# Side-chain replacements in a minibinder against Cas2

The target was the bacterial CRISPR-associated endoribonuclease Cas2.

Target sequence: MIVLITYDITEPKRLTALHHFLKEFGLNTQKSVFECDIDEAGIRKIRTYCRDHLDIATDSVRIYKICSRCINKVILSGLGLKVTQLEYRII

Starting binder sequence: DRVMKINFSRAQLDRILDRMLELNPGIRISPAQRQEILDFAERVVAVFRRHPPEFDQINDDGSGLSDSERFMADLMVLAARRRFGQ

Predicted starting complex, target first:
Amino acid sequence: MIVLITYDITEPKRLTALHHFLKEFGLNTQKSVFECDIDEAGIRKIRTYCRDHLDIATDSVRIYKICSRCINKVILSGLGLKVTQLEYRII
Amino acid sequence: DRVMKINFSRAQLDRILDRMLELNPGIRISPAQRQEILDFAERVVAVFRRHPPEFDQINDDGSGLSDSERFMADLMVLAARRRFGQ
């Protein structure tokens, strides 16, 4: 499934650590947005990491589960980019 | 999981975009780029009205936006970055 992860992390050290953790899923990040094709086990690992390492009072993380057809329609028709270019730039 | 309701007028999307820009002061768009993002956002509404995303949240972000509004704002950020190099 396609997952969009958006985050706003107030402490630079926590942001860097989160970024390194997310790259373990083989995807690149851009500021505040991460996109990957993962399963429920991967989502659980991400949720557990955030709960254990982020500051609940100041940090935010949102996880959107989107069908791949819906995200491709939005990206291809709305942004004028191919799926391959999306993977290159965001993942 | 929560099923988000994605049904916004252009006026509502315009207010969401204003809030997104307040939350992201490093993003700067021209009036023409603003209209392109709103056009994109209307297409997002048309797609996700029929296939709403599932949503999970670790923490509230304090944005004052509903879950559906924040989803739209997050996609607007993506559009600004990918289309305009923000």

Every structure here was predicted, and every binding outcome was inferred from those models rather than measured.

## Helix 3 and the binder's loops

The first mutant carried A79->Y in binder helix 3, where alanine had only grazed target L79. The sequence containing this replacement was predicted to bind more tightly than the start, and it became the working design. The tyrosine packed against target G78 and L79, probably covering surface that a methyl group could not reach. Elsewhere, binder R70 gained a salt bridge to target D8, while binder R82 and R83 lost contacts with target L86 and G78, respectively.

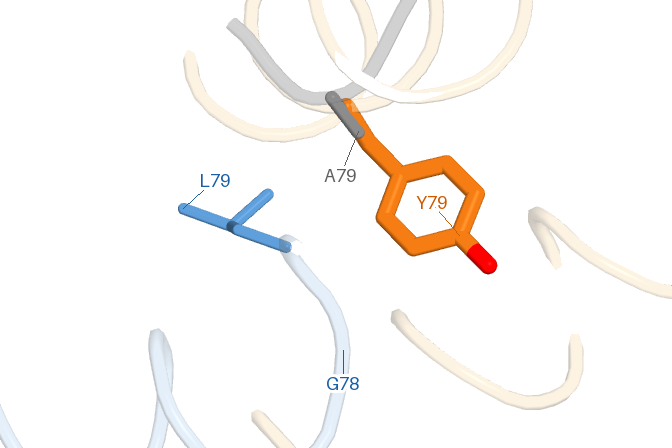
A79->Y beside target G78 and L79, with the old side chain in gray, the new one in orange and target residues in blue. Dashes in these pictures mark polar contacts in a single prediction; the discussion ignores those that don't recur across predictions.

The next mutant combined N59->A with L75->K. Binder loop residue N59 had rested against target I56 and S60 and hydrogen-bonded to the backbone of target D59, while L75 in helix 3 had brushed target L4. When both were introduced, the models showed far looser binding. The binder could not be placed reliably. A lost hydrogen bond or a charge near hydrophobic surface might have been responsible, but the effects were not separated.

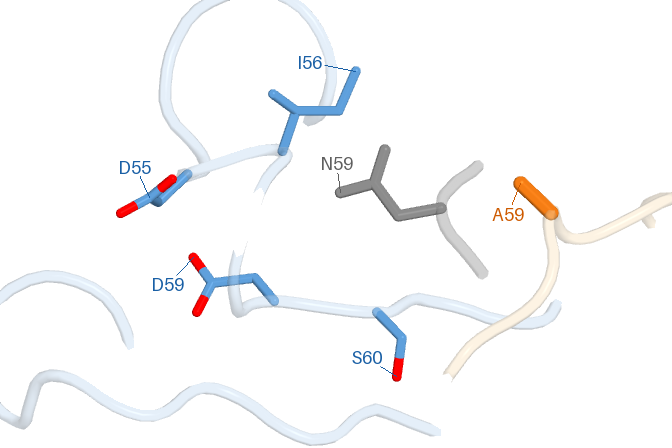
N59->A, overlaid on the earlier design's pose, with target D55, I56, D59 and S60.

D1->N was paired with F71->I. The binder's N-terminal D1 had formed salt bridges with target R47 and K65 while lying near the like charge of target E40, and F71 in helix 3 had packed against target Y64 and I66. In short, binding was likely worse than in the working design. N1 found no stable partner, I71 retained only target Y64, and binder M4 and R43 lost contacts with target Y64 and S77, respectively. Losing either the charge or the ring could have contributed.

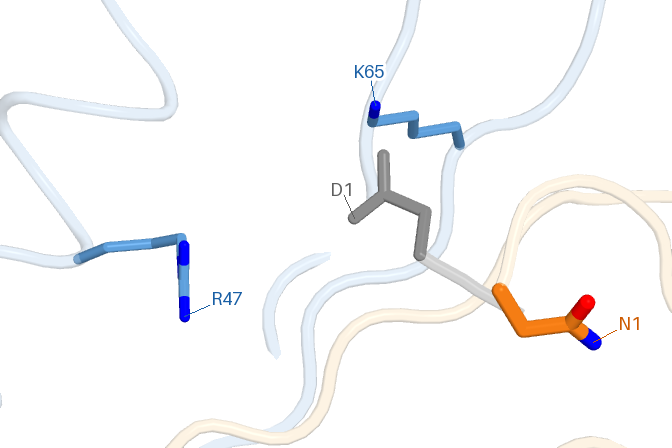
D1->N with target R47 and K65.

R70->I replaced a helix 3 arginine that had formed a salt bridge with target D8 and lain against target R62 despite their like charges. There was reason to expect that this made binding weaker. Isoleucine still touched R62, but the bridge disappeared, as did the hydrogen bond from binder R81 to the backbone of target K31. The attraction to D8 had apparently outweighed any repulsion from R62.

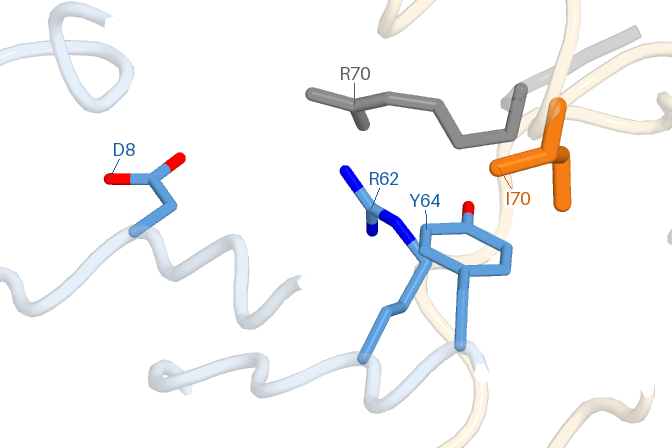
R70->I with target D8, R62 and Y64.

## The target's sheet and the adjoining helical surface

Another mutant joined E54->D, R70->Y and F71->I. E54, in the binder's strand, had held target K65 through backbone hydrogen bonding, packing and a salt bridge. Binder R70 had contacted target D8 and R62, and binder F71 target Y64 and I66. The sequence containing all three was predicted to bind far more loosely. No dependable arrangement of the complex emerged, so the cost could not be divided among the shorter acid, the lost positive charge and the missing ring.

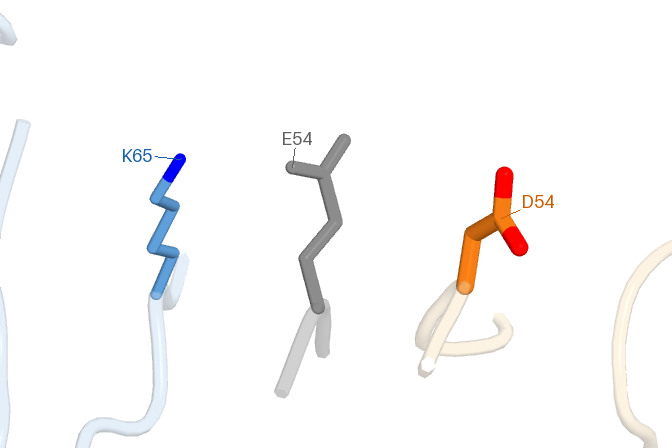
E54->D, overlaid on the earlier design's pose, with target K65.

F48->V shrank a helix 2 residue that had packed against target I66, C70 and V74. With this replacement, predicted binding held roughly steady, and the working design was retained. Valine only skimmed target C70 and I75. Binder F40, R43 and V47 also lost contacts, although binder R83 regained its hydrogen bond to the backbone of target G78. The contacts did not readily explain this tolerance, but a ring seemed dispensable here.

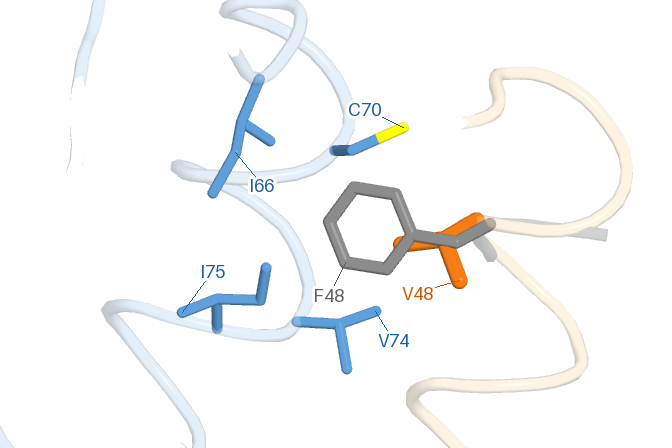
F48->V with target I66, C70, V74 and I75.

F71->V, made alone, removed the helix 3 ring that had lain against target Y64 and I66. The short version was that binding was likely far worse. Valine reached only Y64, and binder F40 lost contact with target V74. As with the earlier isoleucine, a branched aliphatic side chain probably could not reproduce the fit of a broad, flat ring against this strand.

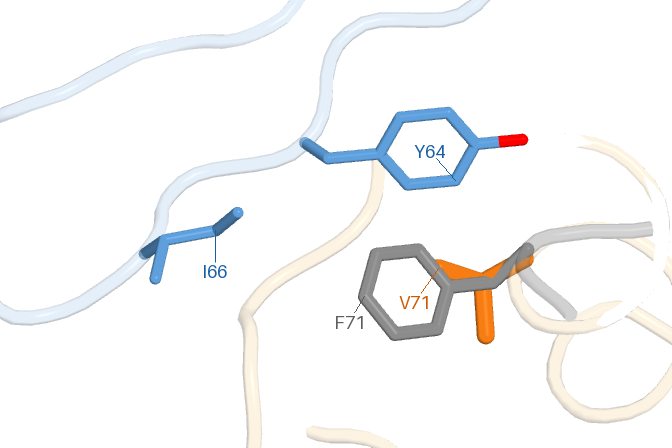
F71->V with target Y64 and I66.

D74->W altered a helix 3 aspartate that had hydrogen-bonded to target T6 and Y64 and formed a salt bridge with target R62. The models gave reason to expect much weaker binding. They yielded no trustworthy placement of the binder. Tryptophan presumably both dismantled the polar network and crowded a site suited to a small carboxylate.

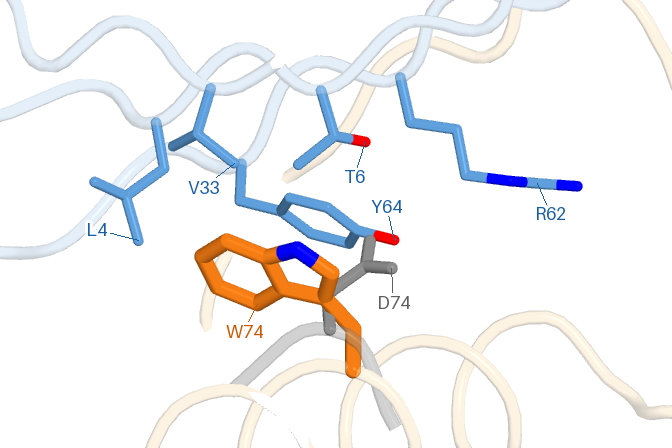
D74->W with target L4, T6, V33, R62 and Y64.

F55->V changed a residue of the binder's strand that had rested on target R62 and Y64. The sequence containing it bound more tightly in the predictions and became the working design, with Y79 retained. Valine kept the contact with Y64 and gave up the one with R62. The contacts alone did not explain the gain, although valine's preference for β-strands may have steadied the pairing with the target.

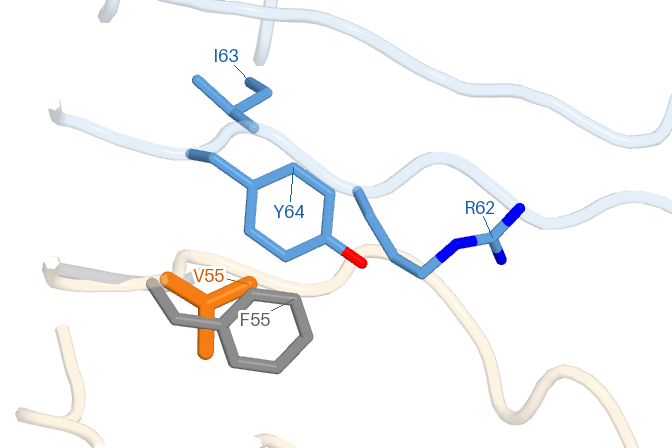
F55->V with target R62, I63 and Y64.

D1->S, F48->M and L78->M came together. In the working design, D1 had formed a salt bridge with target K65, F48 had touched target I66 and C70, and L78 in helix 3 had touched target V33. Introducing the three gave tighter predicted binding, and all were carried forward. S1 scarcely reached target K65, which now formed a salt bridge with binder E54, and M48 kept the phenylalanine's partners. M78 packed against target L4, Q30, V33 and L79, with a backbone hydrogen bond to Q30. Its flexible chain plausibly fitted this largely hydrophobic patch better, but no mutant isolated that contribution.

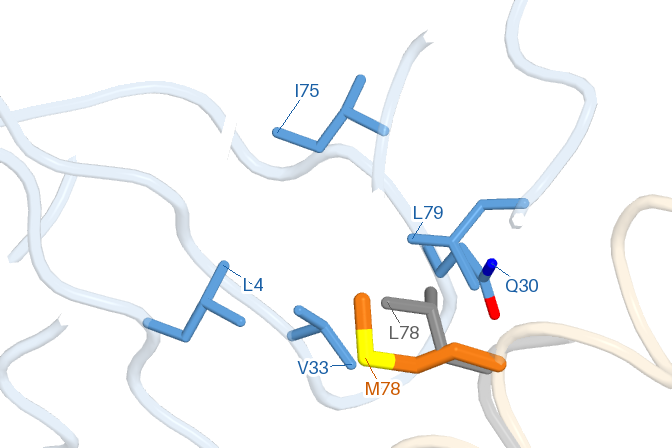
L78->M with target L4, Q30, V33, I75 and L79.

## The rim and the paired strand

R83->I lay near the end of helix 3, where arginine had made only glancing contact with target G78, L79 and G80. In brief, binding was likely worse. Isoleucine was similarly peripheral, brushing target L79 and L81, so the contacts offered little explanation. A charged side chain may simply have suited this edge better than a hydrophobic one.

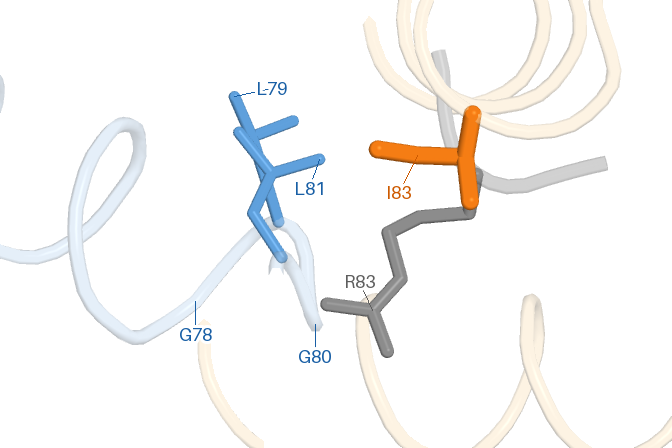
R83->I with target G78, L79, G80 and L81.

A further mutant combined E54->P, Q57->R and L75->F. In the binder's strand, E54 had engaged target K65 through both backbone and side chain, and Q57 had lain against target R62. Binder L75 had lightly touched target L4 and L79. There was reason to expect far weaker binding, and the position of the binder became uncertain. Proline lacks the amide hydrogen used in strand pairing, arginine could have repelled R62, and phenylalanine added bulk. Any of these might have contributed.

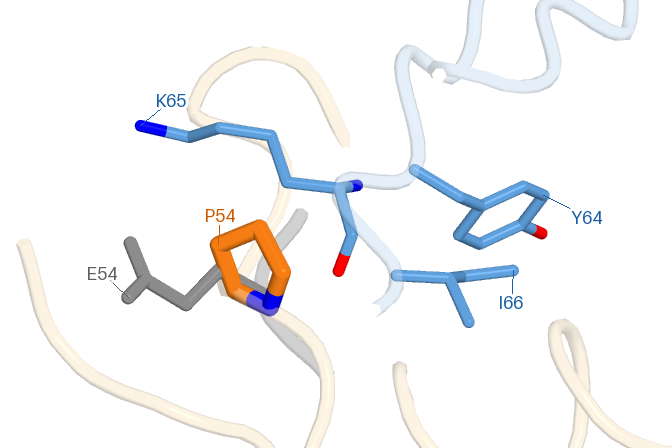
E54->P, overlaid on the earlier design's pose, with target Y64, K65 and I66.

## Helix 2 and the surface around target I66

R43->N shortened a helix 2 residue that had only grazed target S77 in the working design. The sequence containing it was predicted to bind more loosely. Asparagine grazed the same residue, leaving the loss unexplained by contacts, though its low helix propensity was a possible cause.

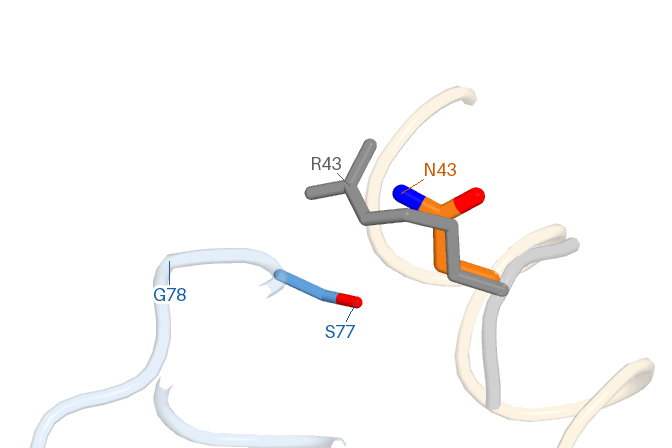
R43->N with target S77 and G78.

A41->L and V47->A were both in helix 2, where A41 had made no lasting target contact and V47 had packed against target C70. When they were introduced, the models showed tighter binding, and this mutant became the working design. L41 still had no steady partner, and A47 only skimmed target C70 and I75. Binder F40 and L75 gained packing against target I75 and L79, respectively, while binder M48 lost target I66 and binder R81 approached the like charge of target K31. Better helix stability or packing could have helped, but neither replacement could be credited alone.

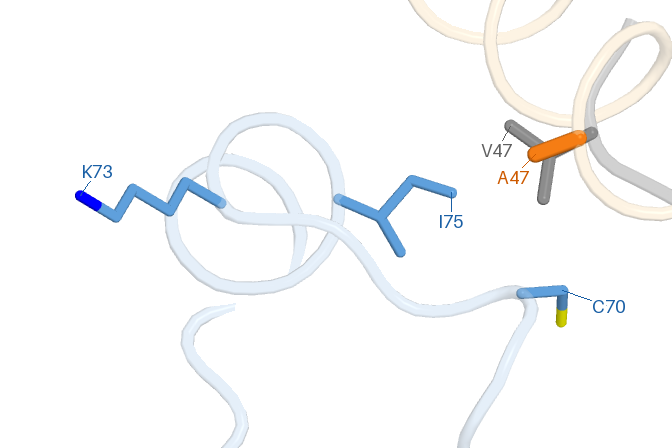
V47->A with target C70, K73 and I75.

P53->A replaced the loop proline just before the binder's strand, which had rested against target I66. Put briefly, binding was likely far worse. Alanine still touched I66, but other contacts shifted. Binder V44, A47 and M48 gained packing, whereas binder F40, D56 and L75 lost it against target V74, I63 and L79, respectively. Proline's rigidity may have held the strand and helices in a favorable alignment.

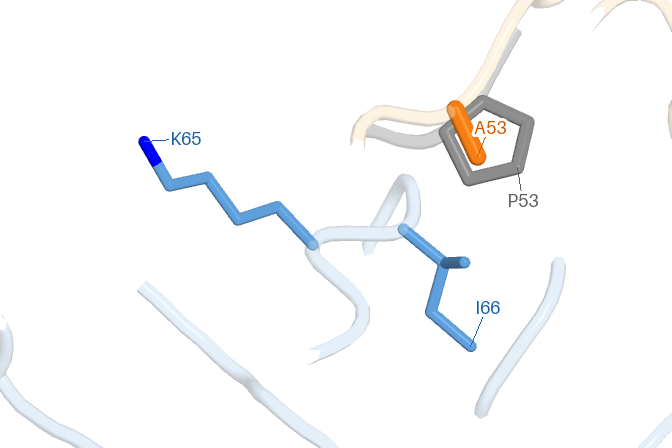
P53->A with target K65 and I66.

F71->M substituted a flexible chain for the helix 3 ring that had contacted target Y64 and I66. There was reason to expect that this made binding much weaker. Methionine reached both residues, and binder Y79 gained target L79, but binder V44, M48 and D56 lost packing. Together with the valine mutant, this suggested that the ring's shape and rigidity mattered beyond mere contact.

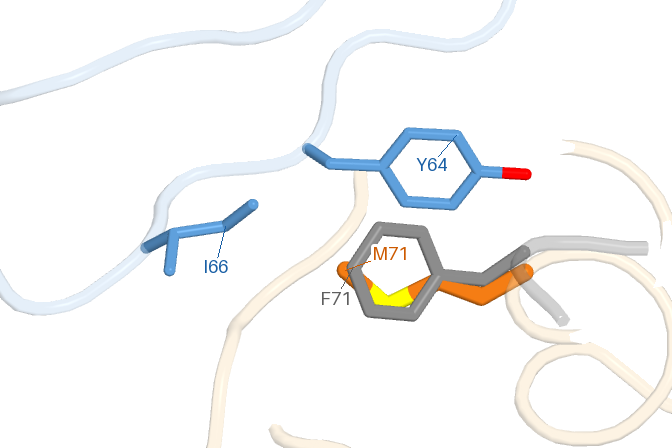
F71->M with target Y64 and I66.

## The interface as a whole

The best design carried D1->S, A41->L, V47->A, F48->M, F55->V, L78->M and A79->Y, and was predicted to bind far more tightly than the start.

Final binder sequence: SRVMKINFSRAQLDRILDRMLELNPGIRISPAQRQEILDFLERVVAAMRRHPPEVDQINDDGSGLSDSERFMADLMVMYARRRFGQ

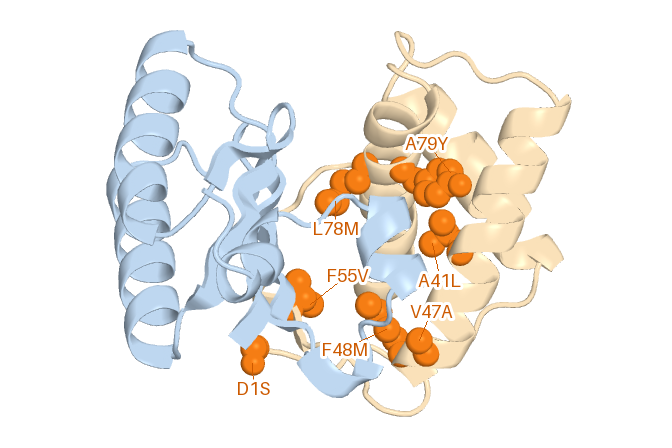
The whole final complex, with the target in pale blue, the binder in pale orange and side chains that differ from the start as orange spheres.

The predictions favored a binder strand in which E54, D56 and I58 paired with the backbone of target K65, I63 and V61, with the two acids also bridging to target K65 and R47. Proline was preferred at binder position 53 and valine at 55. Helix 3 was best served by an aromatic ring at 71 against target Y64 and I66, a small acid at 74 for target T6, R62 and Y64, and arginine at 70 for target D8. Tyrosine at 79 improved on alanine, while flexible, hydrophobic M78 belonged to a favorable combination. Helix 2 supplied hydrophobic cover for target C70, V74 and I75, with some latitude at binder position 48.

The predictions disfavored aliphatic residues at binder position 71, bulk at 74, loss of P53, and the tested replacements of R43, R70 and R83. Proline within the strand, arginine at 57, alanine at 59, and lysine or phenylalanine at 75 also warranted caution, although each was tested only in combination.